How does a small protein grip a surface that is greasy in one place and negatively charged right beside it? This site on a protein adenylyltransferase posed that problem. A helix displayed two phenylalanines, a tyrosine and an isoleucine, with acidic side chains close by. Nonpolar groups like these tend to favor burial, whereas carboxylates give up their water reluctantly.

The target sequence was: MVENSPVAPSRDTIQFMAILRQNLPEISRKYKVSYLGIFGSYVRGEQGPESDLDILVEFEEAPGFFEYIQLEDYLSEILGVKVDLVMKSALKPAIGKHILEEVVAV

The starting design, an 88-residue minibinder, was: GYRLIETEDFIEVEVPLVDKNGRIVKARVAGPSSSEKARKLVSLVLETYYKSKEKNLPVTPDQLIEYLEYRAGLSESEILEYLEIEPQ

The binder met the site with two helices and the loop between them. Each candidate carried one mutation in the working design, meaning the best binder found up to that point. All structures and binding effects here were predicted by computation, and none was measured.

The first candidate was Arg71→Lys, in the binder's second helix, where arginine formed a salt bridge with the target's Asp73. The modelled interface was essentially unchanged, and arginine stayed. Lysine made the same bridge, suggesting that either positive group could serve.

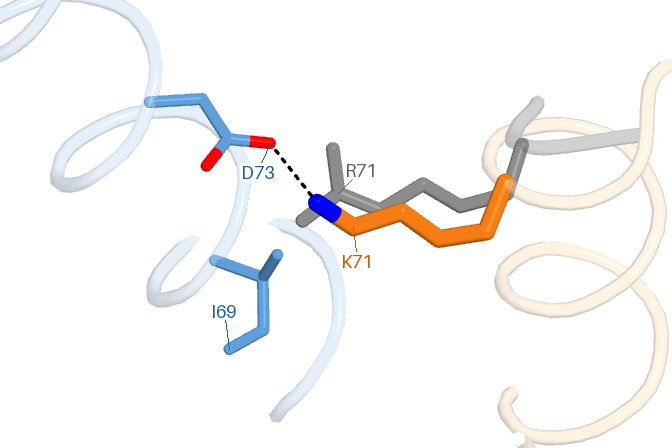
Arg71→Lys, with the old side chain in gray, the new one in orange, and the target's Ile69 and Asp73 in blue. Here and below, any dashes link polar atoms that lie close in one sampled model; only those that persist from model to model count as bonds in the text.

In the binder's first helix, Lys55→Ile replaced a residue that lay against the target's Tyr68, paired with its Asp84 and hydrogen-bonded to the backbone of its Leu85. The modelled interface improved, and Ile55 entered the working design. Isoleucine gave up both polar links but touched the target's Phe65 as well as Tyr68. Covering those rings was probably worth more than polar bonds that had to compete with water.

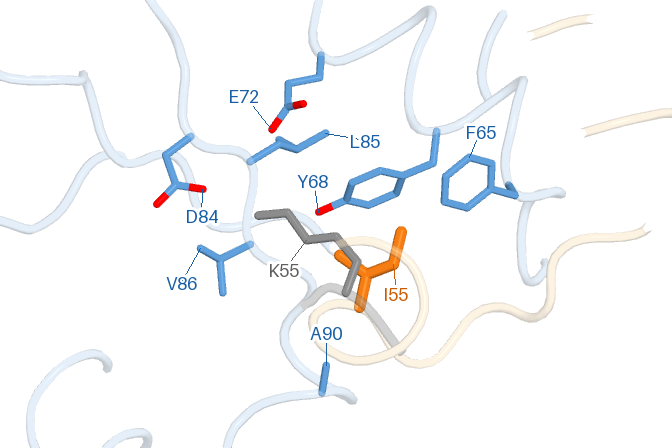
Lys55→Ile among the target's Phe65, Tyr68, Asp84 and Leu85.

Glu66→Gly removed a side chain in the binder's second helix that rested on the target's Phe66. This made little difference to the modelled interface and was not adopted. Glycine only grazed the ring, so either the old contact mattered little or shedding the charge offset its loss.

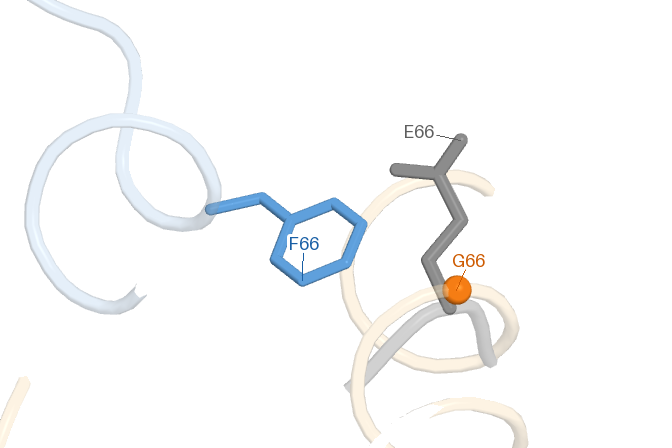
Glu66→Gly beside the target's Phe66.

The binder's loop was the site of Pro58→Lys, where proline made only glancing contact with the target's Phe65. The modelled interface held steady, and proline remained. Lysine was just as peripheral, apparently with little to engage.

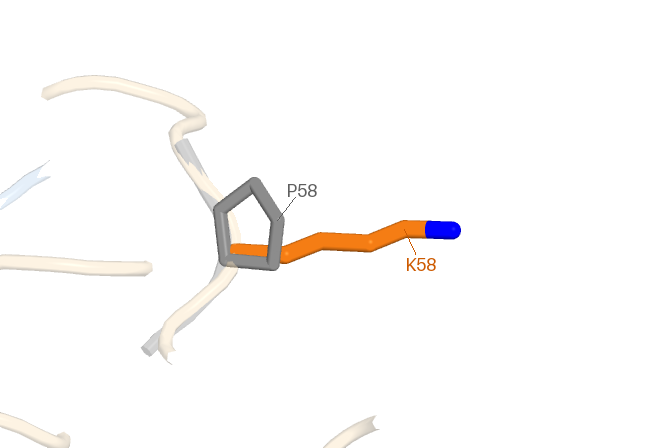
Pro58→Lys, with no target residue near enough to show.

Glu66→Gln exchanged the binder's acid lying on the target's Phe66 for an amide of similar size. The result was an improved modelled interface, and Gln66 was carried forward. Glutamine still leaned on the ring, and a neutral group may be easier to hold against an aromatic surface. That would also fit glycine, which had removed the charge but sacrificed the packing.

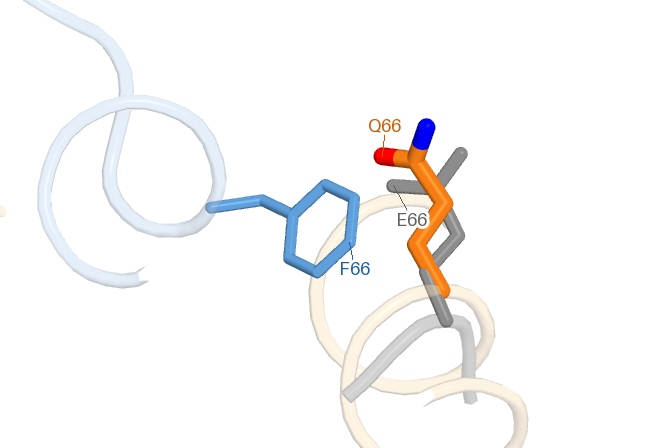
Glu66→Gln next to the target's Phe66.

Lys51→Asn shortened a side chain in the binder's first helix that stretched across the target's Phe65 and Ile69 and formed a salt bridge with its Glu72. The modelled interface deteriorated sharply, so lysine stayed. No reliable bound arrangement emerged, leaving no new contacts to interpret. Plausibly, a short, neutral residue could replace neither lysine's hydrocarbon stem nor its charged tip.

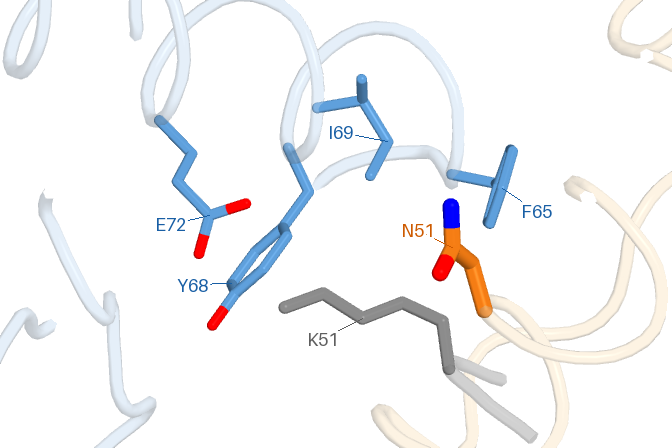
Lys51→Asn with the target's Phe65, Tyr68, Ile69 and Glu72.

Next came Tyr70→Asn in the binder's second helix. Tyrosine pressed against the target's Phe66 and Asp73 and hydrogen-bonded to the latter. With this mutation the modelled interface deteriorated, and it was dropped. Asparagine still met Phe66 but lost Asp73, probably because it was too short to span both.

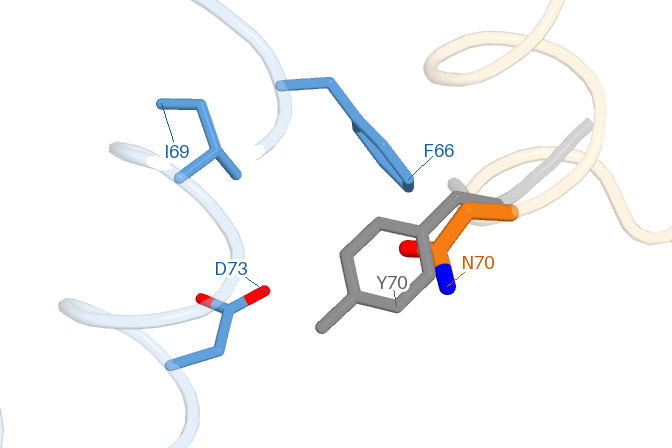
Tyr70→Asn near the target's Phe66, Ile69 and Asp73.

Glu54→Thr took away a negative charge in the binder's first helix that sat near the target's likewise negative Asp84. The modelled interface was about the same, and the working design kept glutamate. Threonine made no lasting contact with the target. Any repulsion it relieved was presumably weak, perhaps screened by water.

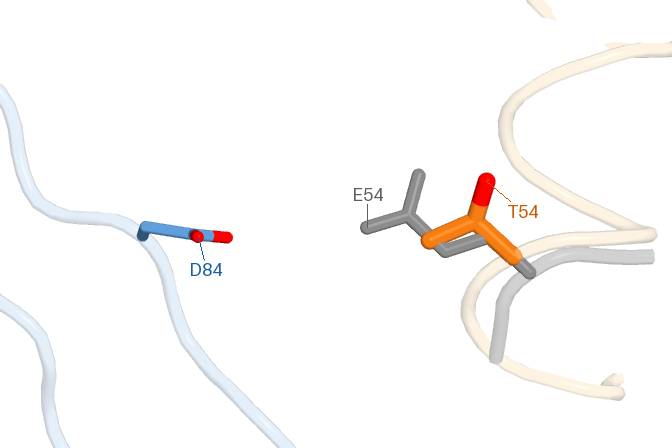
Glu54→Thr alongside the target's Asp84.

Tyr70→Glu put an acid in place of the binder's ring that spanned the target's Phe66 and Asp73. A large deterioration of the modelled interface followed, and tyrosine was retained. Glutamate lost the packing and the hydrogen bond and set a negative charge near Asp73, while the binder's Tyr67 came away from the target's Phe65. Repulsion on top of lost contact could explain why this fared worse than asparagine.

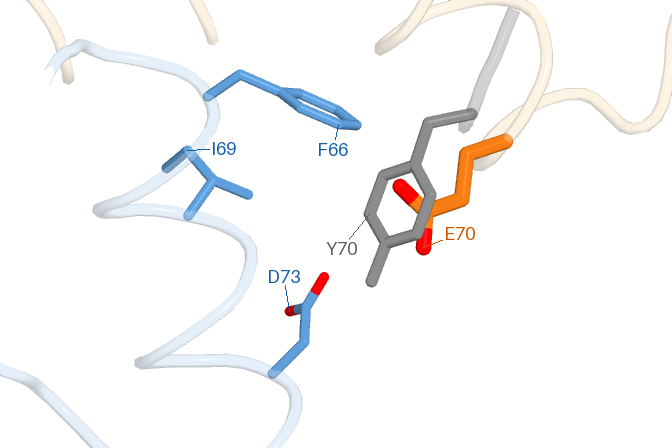
Tyr70→Glu with the target's Phe66, Ile69 and Asp73.

With Ile55→Asn, a polar amide replaced the binder's hydrocarbon contact with the target's Phe65 and Tyr68. The modelled interface deteriorated, leaving isoleucine in place. Asparagine touched the target's Tyr68 and Met87, hydrogen-bonding to the former and to the backbone of the latter. The binder's Lys51 also gained contact with the target's Tyr68 and a salt bridge to its Asp84. However, both position 55 and the binder's Ser52 lost Phe65, which seemed to outweigh those gains.

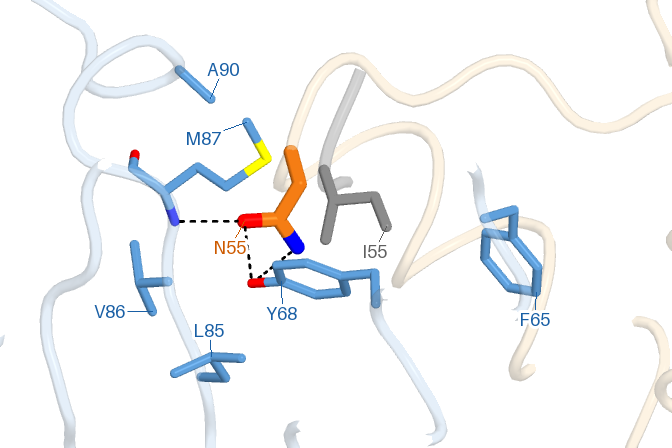
Ile55→Asn among the target's Phe65, Tyr68 and Met87.

Asn56→Val altered a binder loop residue that had no consistent partner on the target. The modelled interface showed no real change, and the mutation was left behind. Valine did reach the target's Ala90, but such a small patch at the rim probably offered little.

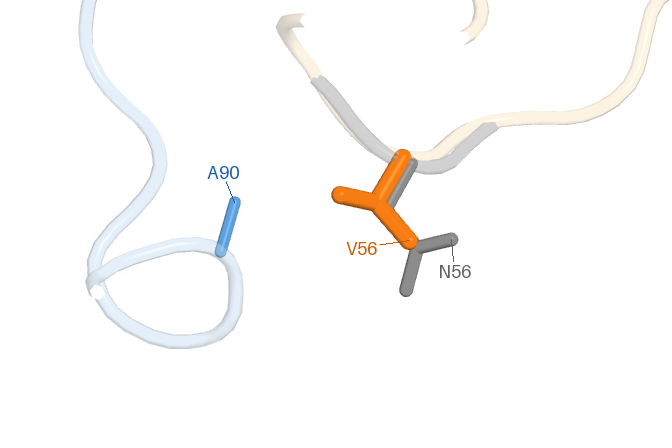
Asn56→Val beside the target's Ala90.

Ile55→Lys restored the binder's original residue where isoleucine covered the target's Phe65 and Tyr68, this time with the binder's Gln66 present. The modelled interface deteriorated greatly, and Ile55 stayed. Lysine kept Tyr68 and recovered its links to the target's Asp84 and Leu85 backbone, but let go of Phe65. As with asparagine, polar bonds appeared to be a poor trade for that ring.

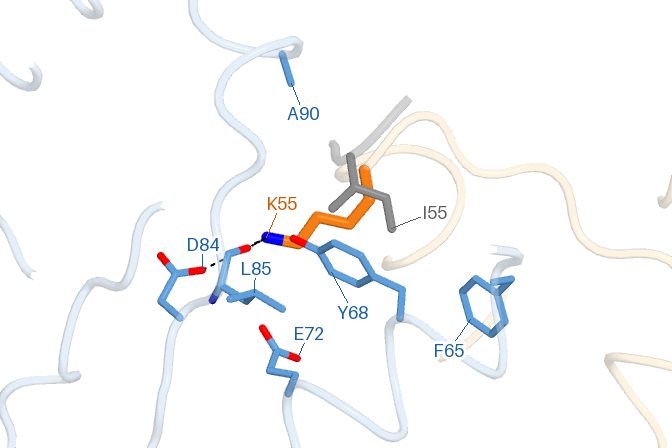
Ile55→Lys with the target's Phe65, Tyr68, Asp84 and Leu85.

Lys51→Tyr introduced a ring where the binder's lysine contacted the target's Phe65 and Ile69 and paired with its Glu72. This candidate was set aside because the modelled interface deteriorated. Tyrosine kept both nonpolar contacts and added the target's Tyr68, but offered Glu72 a hydrogen bond in place of a salt bridge. The extra packing apparently could not make up for the missing charge.

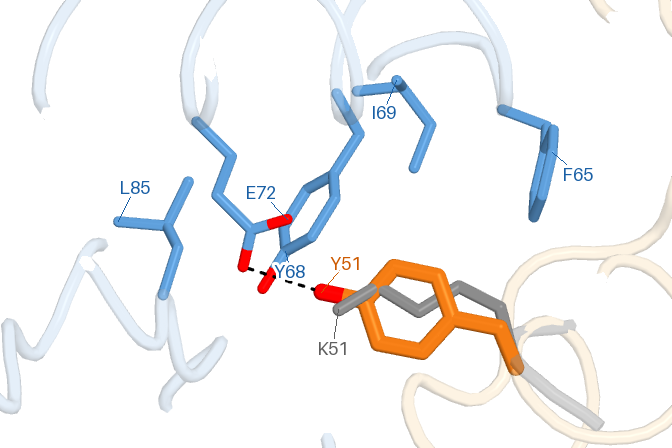
Lys51→Tyr near the target's Phe65, Tyr68, Ile69 and Glu72.

Thr48→Phe enlarged a small residue in the binder's first helix that sat against the target's Phe65. The modelled interface deteriorated severely, and threonine was kept. Phenylalanine touched the same target residue, so the contacts did not explain the result, though the ring may have been too bulky.

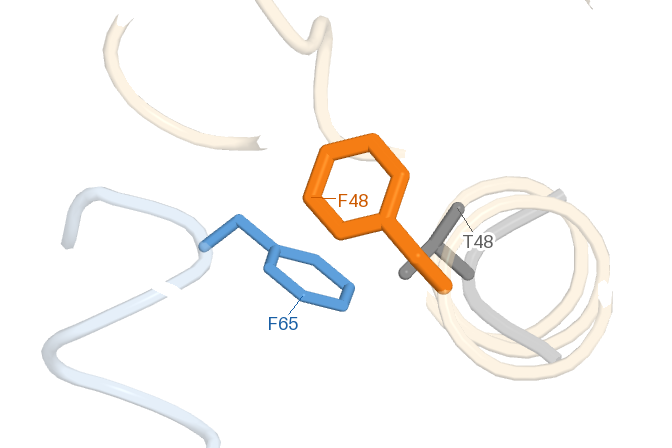
Thr48→Phe next to the target's Phe65.

Pro58→Val placed a branched hydrocarbon at the binder loop position that skimmed the target's Phe65. The modelled interface neither improved nor deteriorated appreciably, so proline stayed. Like lysine before it, valine hardly reached the ring, which suggested that this position contributed little.

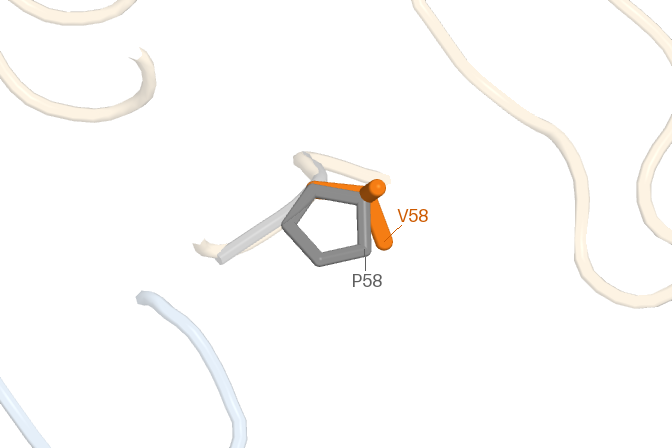
Pro58→Val, with no target residue within drawing distance.

Lys51→Ile set a purely nonpolar residue where the binder's lysine joined the target's Phe65, Ile69 and Glu72. The deterioration in the modelled interface was large, and lysine again remained. Isoleucine held Phe65 and Ile69 but had nothing for Glu72. Although the binder's Tyr70 gained the target's Ile69 and its Glu54 no longer sat near the target's Asp84, its Ser52 and Ile55 both lost the target's Phe65. Lysine's salt bridge may therefore have helped seat the whole helix.

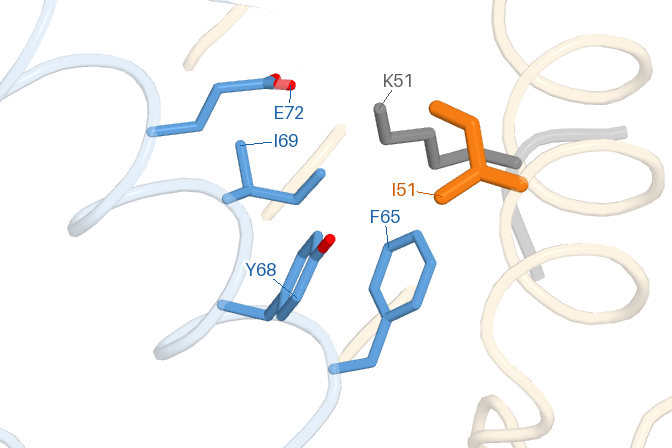
Lys51→Ile among the target's Phe65, Tyr68, Ile69 and Glu72.

In the binder's second helix, Gln63→Asp changed a residue that only brushed the target's Gly64 and Phe65. The modelled interface improved, and Asp63 joined the working design. Aspartate nestled against the target's Phe65 and Phe66 and hydrogen-bonded to the Phe66 backbone, although the binder's Tyr67 lost its contact with Phe65. These phenylalanines lay at the start of a target helix, where exposed backbone NH groups probably welcomed a carboxylate.

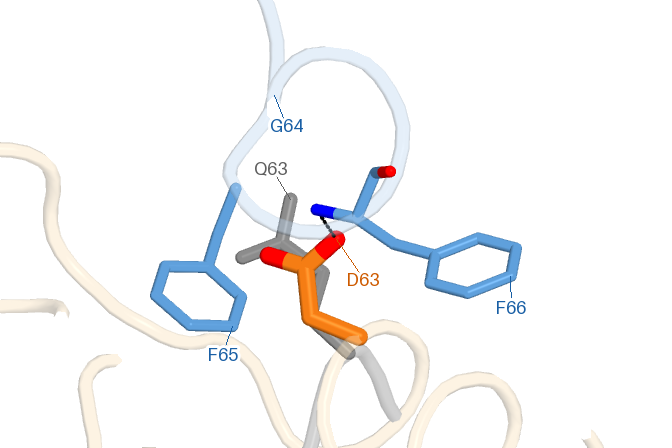
Gln63→Asp beside the target's Gly64, Phe65 and Phe66.

Asp63→Asn neutralized the binder residue that touched both target phenylalanines and bonded to the Phe66 backbone, while nearly preserving its shape. The modelled interface deteriorated, so aspartate stayed. Asparagine retained only the contact with the target's Phe65. Since neither amide matched aspartate, the negative charge likely mattered, beyond any benefit of a shorter side chain.

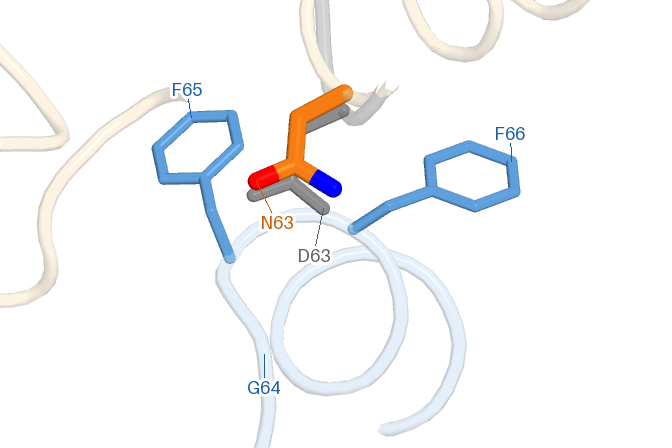
Asp63→Asn with the target's Gly64, Phe65 and Phe66.

The best design overall combined Lys55→Ile, Glu66→Gln and Gln63→Asp. Its modelled interface was greatly improved over the start and was predicted with confidence.

Its sequence was: GYRLIETEDFIEVEVPLVDKNGRIVKARVAGPSSSEKARKLVSLVLETYYKSKEINLPVTPDDLIQYLEYRAGLSESEILEYLEIEPQ

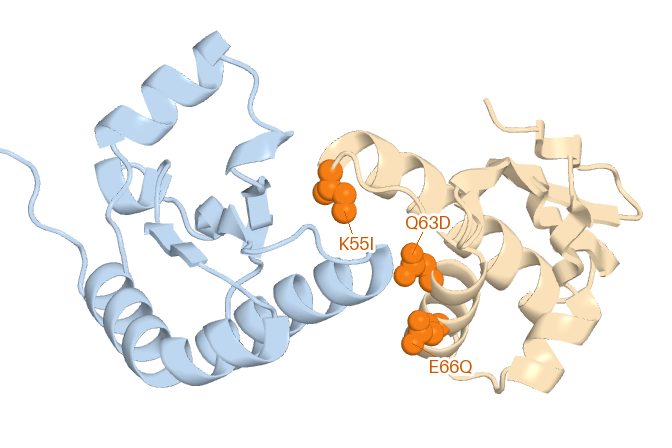
The final complex, with the target in pale blue, the binder in pale orange, and side chains that differ from the start as orange spheres.

The predictions favored a binder that covered the target's Phe65, Phe66 and Tyr68 and placed charges where they had suitable partners. On the binder's first helix, that meant nonpolar Ile55 on the rings, compact Thr48, and Lys51, whose stem lay on the nonpolar patch while its tip reached the target's Glu72. In the binder's loop, Leu57 met the target's Tyr68 and Met87, and Val59 met its Phe65, though neither was varied. On the second helix, the predictions favored short, acidic Asp63 at the target's backbone, neutral Gln66 against the target's Phe66, and Tyr70 spanning that ring and the target's Asp73, with either arginine or lysine at binder position 71.

In the binder, the predictions argued against polar replacements at 55, a bulky ring at 48, losing the charge at 51 or 63, and trading the tyrosine at 70 for a smaller polar residue, especially an acid. The mutations tried at 54, 56 and 58 made little difference. Additional contacts did not guarantee better predicted binding, particularly when they came at the cost of covering the target's Phe65 or pairing with its Glu72.